Student: An aspartate sits in a loop of our target, with a glycine and a phenylalanine just after it. The protein is a roadblock/LC7 domain-containing protein from Vitreoscilla, and an 80-residue helical minibinder lies across this loop and the nearby helices.

The target sequence is: MDNSEAVRKHQYIMARQDMFTRHVQALKKNFSDIEFIVIASDDGFPITHTLADDRDAARKAAMCASLGGLSDSVSAESGFNHTMATTIECENGLIFSRRVALDTDKSIEILVACSRTANYATALWTIKKTINDIIEDFNKR

The starting binder is: SDREMLEDFVREVERAIRERRGELSRDEVRQFRRIVREMLRLGRLQVDDFKRALRRYARSPSVQAIAREVLYKVLEKFVQ

The two are predicted to dock like this:
Amino acid sequence: MDNSEAVRKHQYIMARQDMFTRHVQALKKNFSDIEFIVIASDDGFPITHTLADDRDAARKAAMCASLGGLSDSVSAESGFNHTMATTIECENGLIFSRRVALDTDKSIEILVACSRTANYATALWTIKKTINDIIEDFNKR
Amino acid sequence: SDREMLEDFVREVERAIRERRGELSRDEVRQFRRIVREMLRLGRLQVDDFKRALRRYARSPSVQAIAREVLYKVLEKFVQ
Repeated sequence: MDNSEAVRKHQYIMARQDMFTRHVQALKKNFSDIEFIVIASDDGFPITHTLADDRDAARKAAMCASLGGLSDSVSAESGFNHTMATTIECENGLIFSRRVALDTDKSIEILVACSRTANYATALWTIKKTINDIIEDFNKR
Repeated sequence: SDREMLEDFVREVERAIRERRGELSRDEVRQFRRIVREMLRLGRLQVDDFKRALRRYARSPSVQAIAREVLYKVLEKFVQ
């Protein structure tokens, strides 16, 4: 990807930051077991989040990119294509990391951290519904 | 020009390190310096070269986050 293409894509996504923010705020409000949400570009640049500290969100966005790269390596070594999602099951919570194709050339990653008491199927369904709503909103314009 | 953009990247990385004095470990500063050295060796600032340098030299999520921030700050100045 050349520099001009990278800048155009970055600016296009960042111009829609408010739309992404509305959706993450709604998701967090509607599912009380969520601890935080981070949306990042496919480069690992933070777009929006529900954390208190922008630097913390930026680190988490970078970690999403690294996790995606490693997960793709695991998938390739196992004879599969690119990873669509990773779930990390912790002693005290669940972390969902999902790749979201917005259109044919733009994508994001969404990281959702939930408490251990979160119902896995309900959380996943709710996240997927939010993702679908984001894709619809992104493409209306 | 390519050289002006690369020089600005170096300046902005050094500024970012200074602004975070006491927050970055010596190893994290070293990771930044390795990325800068690789971009200088290539003689240009290109997104794909930068991504490869990040993968090779940046183990710290903080280094990765800050380096990406600097990259887009610089690219937006020169590509627009």

How is each variant judged?

Tutor: Structures and binding changes alike are computed, not measured, and reflect how a structure prediction model rates each interface. Each variant is made from, and compared with, the best so far, which we call the working design.

Student: Take L45A+L75V first. The binder's L45, in a loop, makes a backbone hydrogen bond to target N3, while L75 on helix 4 rests against target N3 and V7.

Tutor: The predicted effect is strongly negative, and the binder can no longer be placed reliably. Shorter side chains may leave gaps in the hydrophobic packing, though neither replacement can be blamed alone.

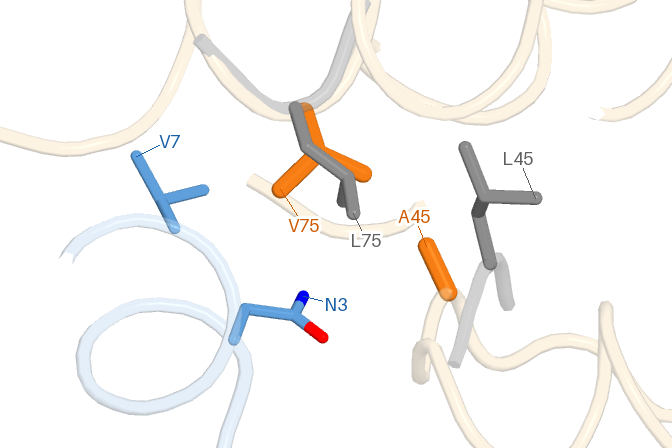
Binder replacements L45A+L75V near target N3 and V7, with old side chains gray, new ones orange and target residues blue. The close-ups each come from a single predicted structure, whose polar contacts are dashed; the discussion ignores those that don't recur across predictions.

Student: What about R68K+E76D, on helix 4? R68 lies against target D43, our aspartate, and G44, hydrogen bonding to the D43 backbone. E76 grazes target V7, H10 and Q11.

Tutor: It underperforms badly in silico. K68 keeps the D43 contacts but loses G44, and D76 hydrogen bonds to target Q11. Arginine's broad, flat end may cover this loop better than lysine's amine, although D76 could also contribute.

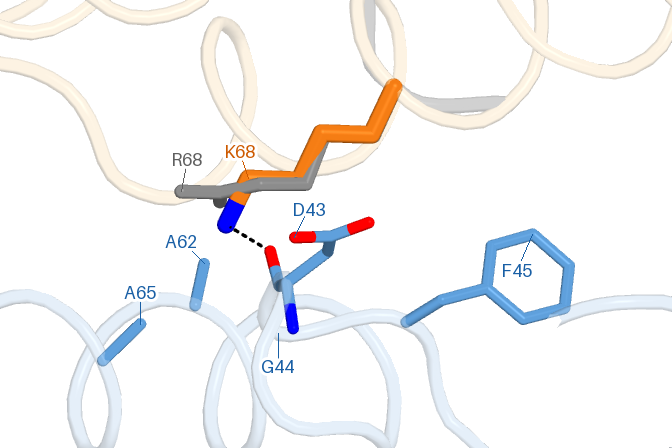
Binder R68K with target D43, G44 and F45.

Student: And S62D+A65Q? On the same helix, S62 touches target R59 and A65 touches target A58.

Tutor: That is predicted to be damaging. D62 forms a salt bridge with R59 and Q65 still meets A58, but binder E23 loses its salt bridge to target R55. Perhaps the larger glutamine nudges the binder out of a close fit.

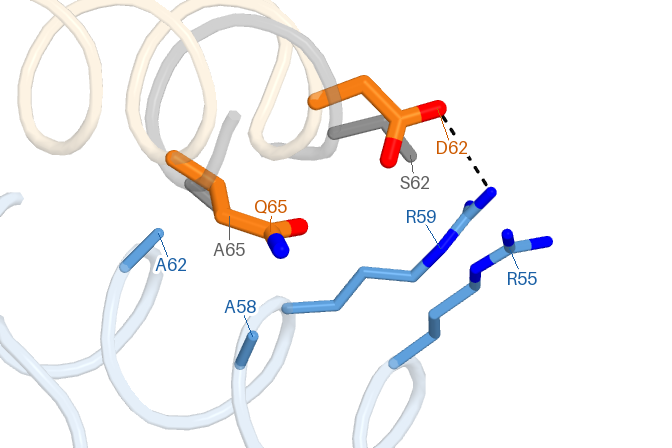
Binder S62D+A65Q beside target R55, A58, R59 and A62.

Student: In Q64V+E76D, the replacement at the marginal E76 returns, and valine replaces a helix 4 glutamine that hydrogen bonds to target S66.

Tutor: The predicted damage is large. V64 contacts target A62, D76 only skims the target, and binder P61 comes away from target R59. Valine's side chain cannot hydrogen bond, so leaving S66 without its partner is a plausible cost.

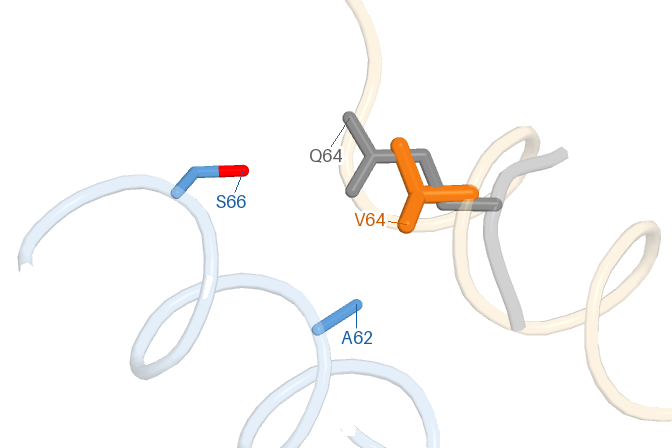
Binder Q64V with target A62 and S66.

Student: How does Q64Y+Q80T fare? It changes that same S66 partner and the binder's last residue, which brushes target Q11.

Tutor: It underperforms by a wide margin in silico. Y64 settles against target A62 and A65, and T80 has no consistent contact. Tyrosine has a hydroxyl, but from here it apparently cannot present it to S66.

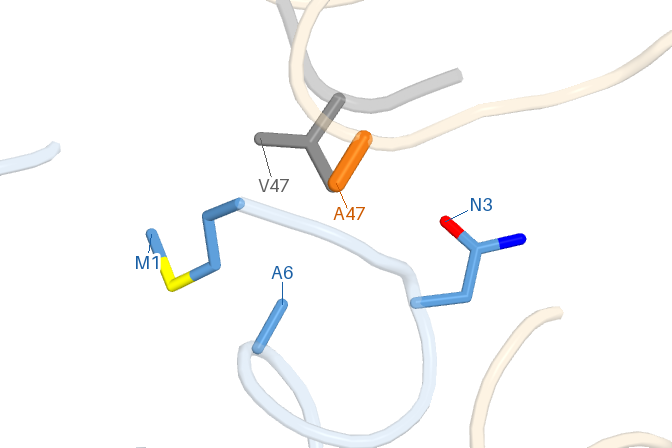
Binder Q64Y among target D43, A62, A65 and S66.

Student: Wait, V47A+R68A belongs before that variant, and it shares the same starting design. V47, on helix 3, touches target N3 and A6 and makes a backbone hydrogen bond to N3. R68 covers the target's D43 loop.

Tutor: It is predicted to be very damaging, with no dependable binding arrangement. Trimming both to alanine probably removes support at separate parts of the site at once.

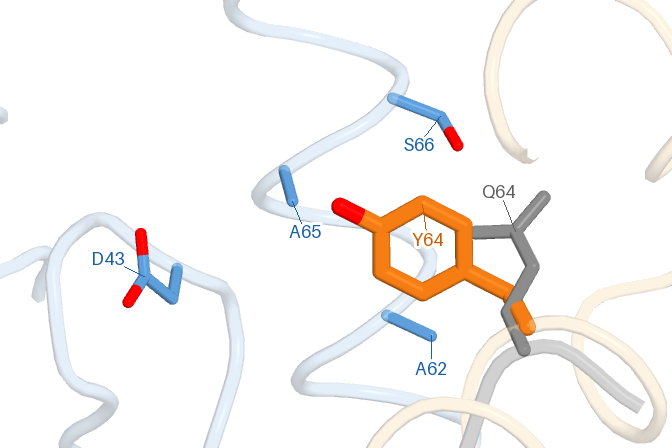
Binder Q64Y with target D43, A62, A65 and S66.

Student: Then Q64F+L75Q, replacing the partner of target S66 and the leucine on target N3 and V7?

Tutor: The predicted effect is sharply negative, and no trustworthy complex emerges. Phenylalanine offers no side-chain hydrogen bond, and glutamine puts a polar group beside a valine. Either could be responsible.

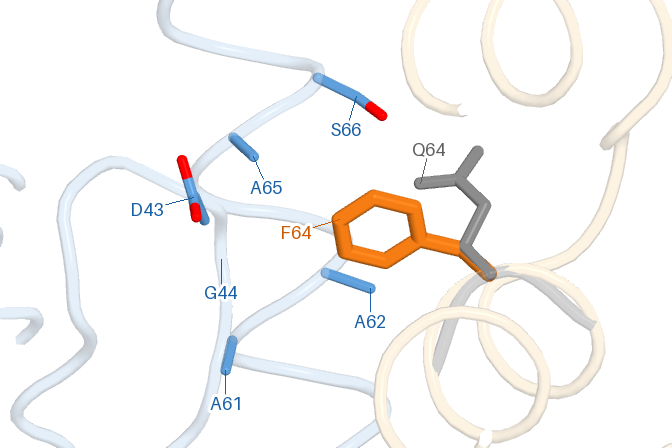
Binder Q64F, laid onto the earlier design's pose, near target A62, A65 and S66.

Student: E23P+L45I alters the binder's loops. E23 pairs with target R55, and L45 has its backbone bond to target N3.

Tutor: This underperforms in silico, so the starting sequence remains the working design. I45 keeps the backbone bond, while P23 makes no lasting contact. The lost salt bridge is a likely cause, though proline could also distort the loop.

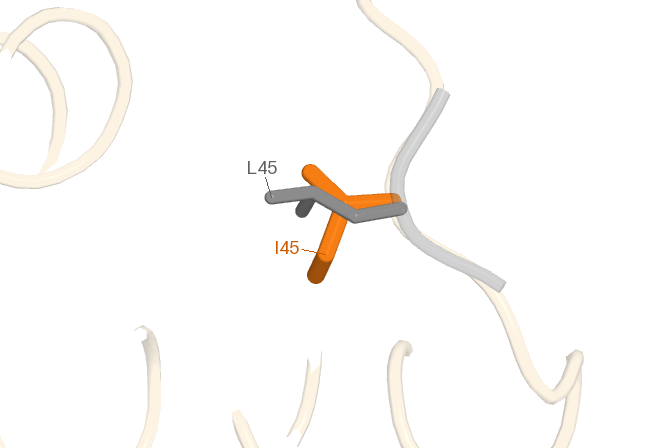
Binder L45I, with no target residue near enough to draw.

Student: Next is V47Y+D48R. V47 sits on target N3 and A6, and D48 hydrogen bonds to the backbone of target M1.

Tutor: The pair is predicted to be advantageous, and both replacements enter the working design. Y47 keeps the backbone bond to N3, lies against M1 and A6, and hydrogen bonds to target D43. R48 hardly reaches M1, and binder Y72 gains contact with target F45. Tyrosine seems suited to spanning the target's N-terminus and aspartate loop, although its share is not isolated.

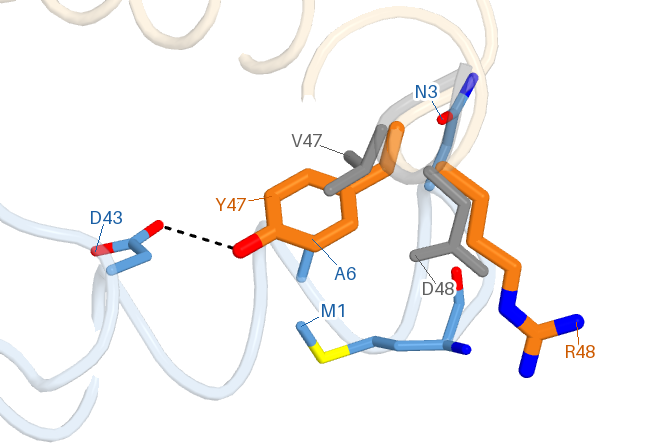
Binder V47Y+D48R with target M1, N3, A6 and D43.

Student: What happens with M5N+L75T? M5, on helix 1, just grazes target N3, and L75 covers target N3 and V7.

Tutor: The predicted effect is heavily negative, leaving the binder's placement uncertain. Variants with valine, glutamine and threonine at 75 all behave this way. That suggests leucine's hydrophobic bulk matters, though each carries another replacement.

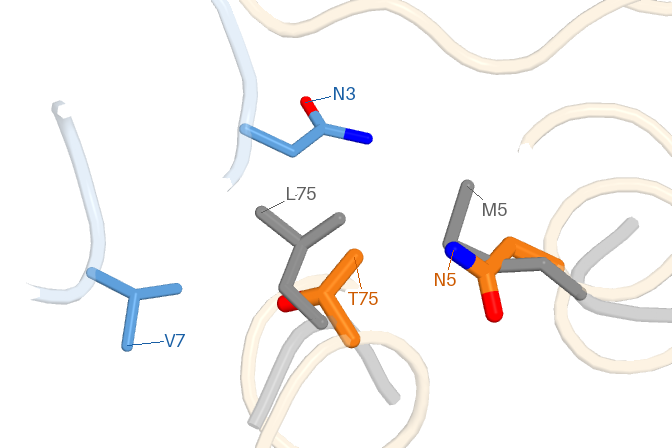
Binder M5N+L75T near target N3 and V7.

Student: And Y47T+K51R? Y47 spans target M1, A6 and D43. K51, also on helix 3, began in a salt bridge with D43 but now only brushes it.

Tutor: It greatly underperforms in silico. T47 still engages target M1, N3 and A6, and R51 forms a salt bridge with D43. However, the tyrosine's bond to D43 disappears, as does binder Y72's contact with target F45. The added charge pair apparently cannot compensate.

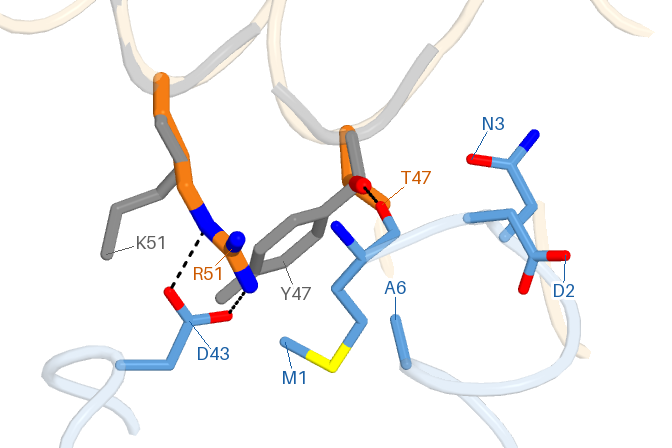
Binder Y47T+K51R with target M1, D2, N3, A6 and D43.

Student: Consider R48E+Y72Q. R48 skims target M1, while Y72, on helix 4, nestles against target H10 and F45 and hydrogen bonds to D43.

Tutor: The predicted effect is negative. E48 bonds to the M1 backbone, and Q72 keeps H10 and F45 but loses the D43 bond. Binder K51 regains its salt bridge, and binder R68 shifts its packing from D43 to F45. Glutamine may be a poor substitute for tyrosine's ring and hydroxyl.

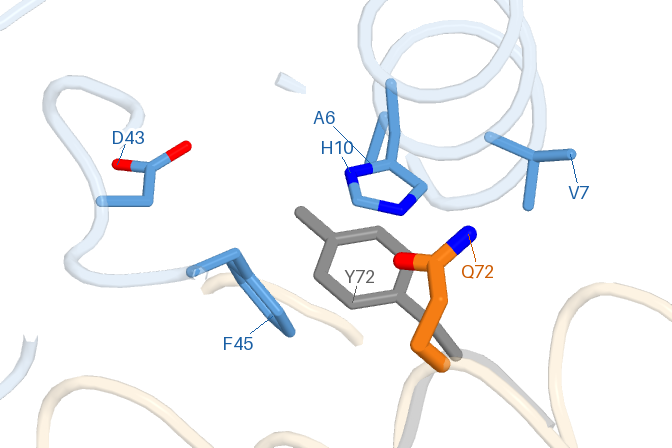
Binder Y72Q with target H10, D43 and F45.

Student: How about R48N+A65E? That changes the light contact with target M1 and the alanine on target A58.

Tutor: It is predicted to be severely damaging. N48 touches M1 and bonds to its backbone, and E65 stays on A58, but binder S62 loses target R59. As with glutamine at 65, a neighbouring contact goes, hinting that this position suits a small residue.

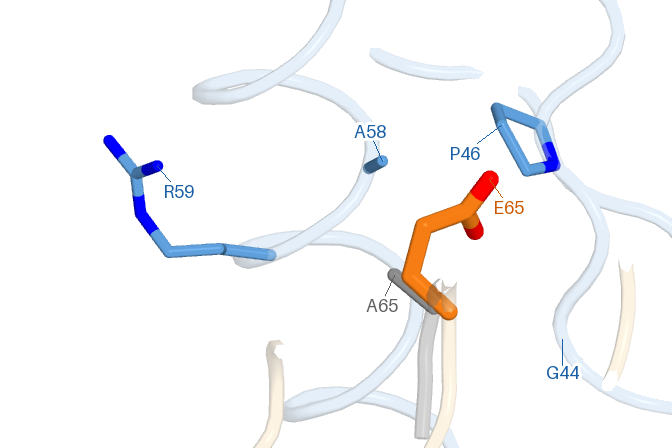
Binder A65E near target G44, P46, A58 and R59.

Student: In R20Y+S62L, the old R20 on helix 1 lies against target R55, positive beside positive, and S62 touches target R59.

Tutor: The variant underperforms in silico. Y20 rests on R55 and hydrogen bonds to it, while L62 scarcely meets R59. Any benefit from relieving repulsion may be outweighed by a poorer fit at 62.

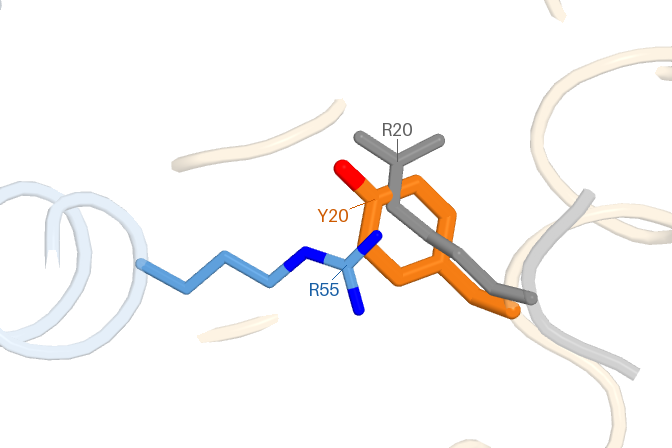
Binder R20Y beside target R55.

Student: What of K51E+P61Y? K51 brushes target D43, and P61, at the start of helix 4, contacts target R59 and M63.

Tutor: It outperforms the working design in silico, and both replacements are kept. Y61 spreads over target A62, M63 and S66, taking over the S66 hydrogen bond from binder Q64. Binder R68 gains a salt bridge to D43 and contact with target F45. E51 puts a negative charge near D43, which is normally unfavorable. The tyrosine's packing may outweigh that, or removing lysine may free D43 for R68.

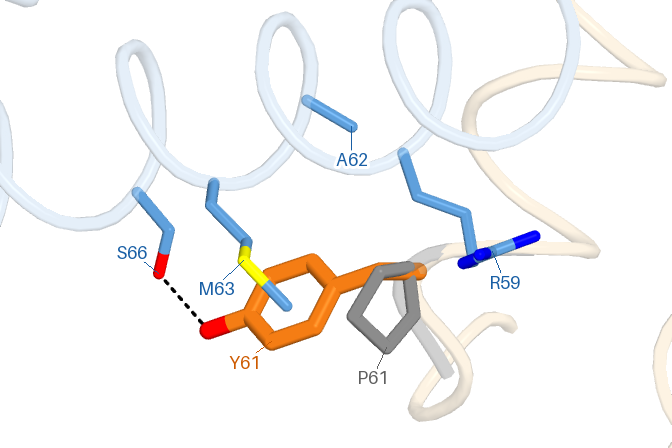
Binder P61Y with target R59, A62, M63 and S66.

Student: And Y72F+E76L? Y72 meets target H10, F45 and D43, whereas E76 only skirts target V7, H10 and Q11.

Tutor: This is predicted to be damaging. F72 retains H10 and F45, and L76 contacts H10 and Q11, but the bond from 72 to D43 is gone. Binder R68 loses its newly gained contacts, and binder Y61 its bond to target S66. Together with the glutamine variant, this suggests the hydroxyl at 72 helps seat the helix.

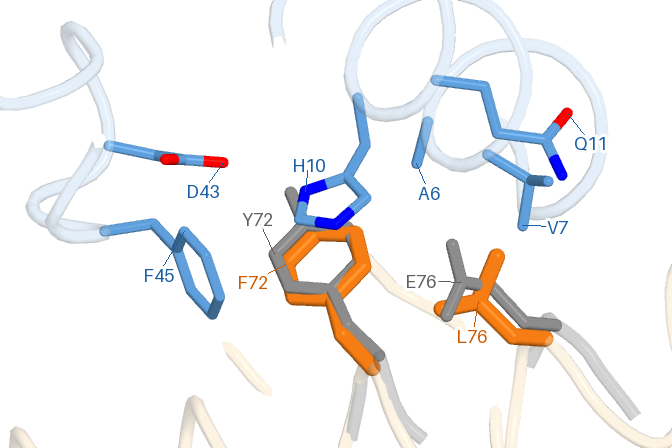
Binder Y72F+E76L with target V7, H10, Q11, D43 and F45.

Student: Q46F+E69L changes a loop residue that grazes target N3 and a helix 4 residue that grazes target F45.

Tutor: The predicted effect is strongly negative, with no reliable placement of the binder. Those faint original contacts do not explain so large a loss.

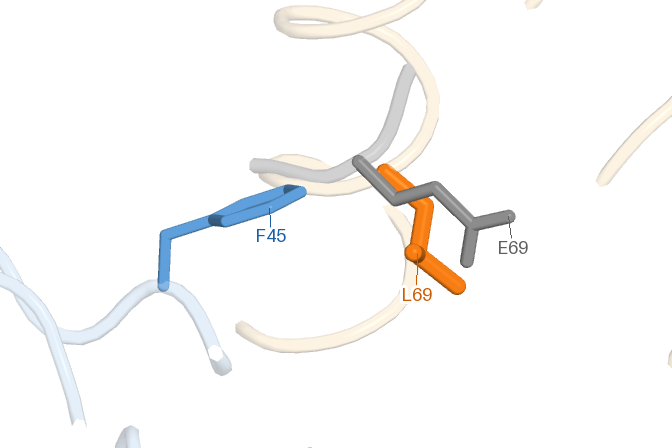
Binder E69L, laid onto the earlier design's pose, beside target F45.

Student: What about Q46R+Y72E, changing that same loop glutamine and the tyrosine against target H10, F45 and D43?

Tutor: It underperforms drastically in silico, and the model finds no convincing complex. Glutamate removes the ring and would bring negative charge toward D43, a likely penalty, though R46 may share the blame.

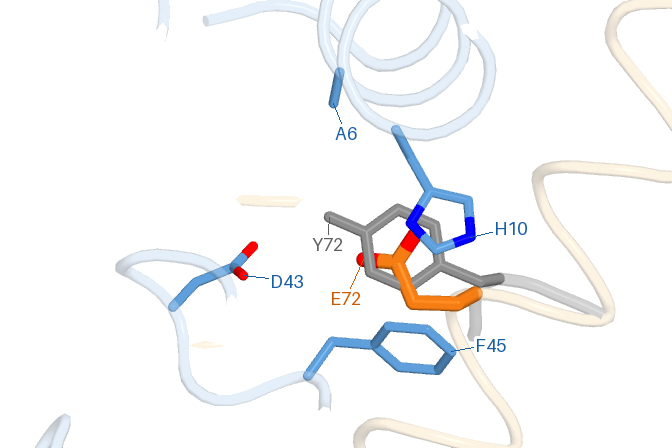
Binder Y72E with target A6, H10, D43 and F45.

Student: Which design comes out best overall?

Tutor: The one carrying V47Y+D48R+K51E+P61Y, which far outperforms the start in silico and has a confidently predicted interface.

Its sequence is: SDREMLEDFVREVERAIRERRGELSRDEVRQFRRIVREMLRLGRLQYRDFERALRRYARSYSVQAIAREVLYKVLEKFVQ

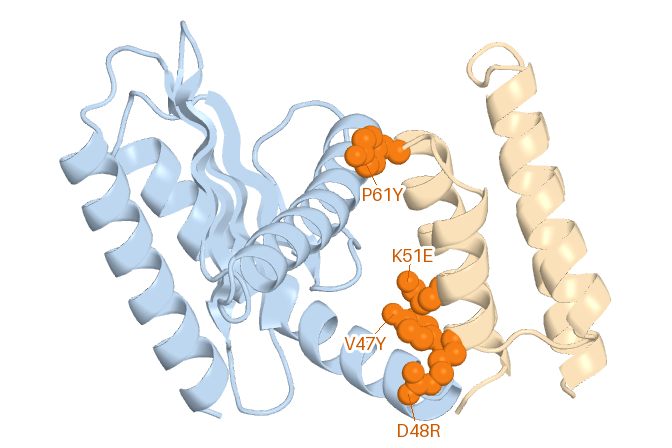
The whole final complex, with the target pale blue, the binder pale orange and side chains that differ from the start as orange spheres.

Student: So what does this target want from a binder?

Tutor: The predictions favor surrounding target D43 with side chains that both donate hydrogen bonds and cover nearby surface: tyrosines at binder positions 47 and 72, and arginine at 68. They also favor a hydrogen-bonding partner for target S66, supplied here by binder Y61, and leucine at 75 against target N3 and V7. Small residues at binder 62 and 65 appear to suit target R59 and A58, with glutamate at 23 facing target R55.

Since the replacements come in pairs, these preferences are inferences. The predictions argue against shrinking binder positions 47, 68 or 75, removing the hydroxyl at 72, enlarging 65, or replacing the glutamine at 64 with a hydrophobic or aromatic residue. Nor do they favor gaining a salt bridge at the expense of the surrounding fit.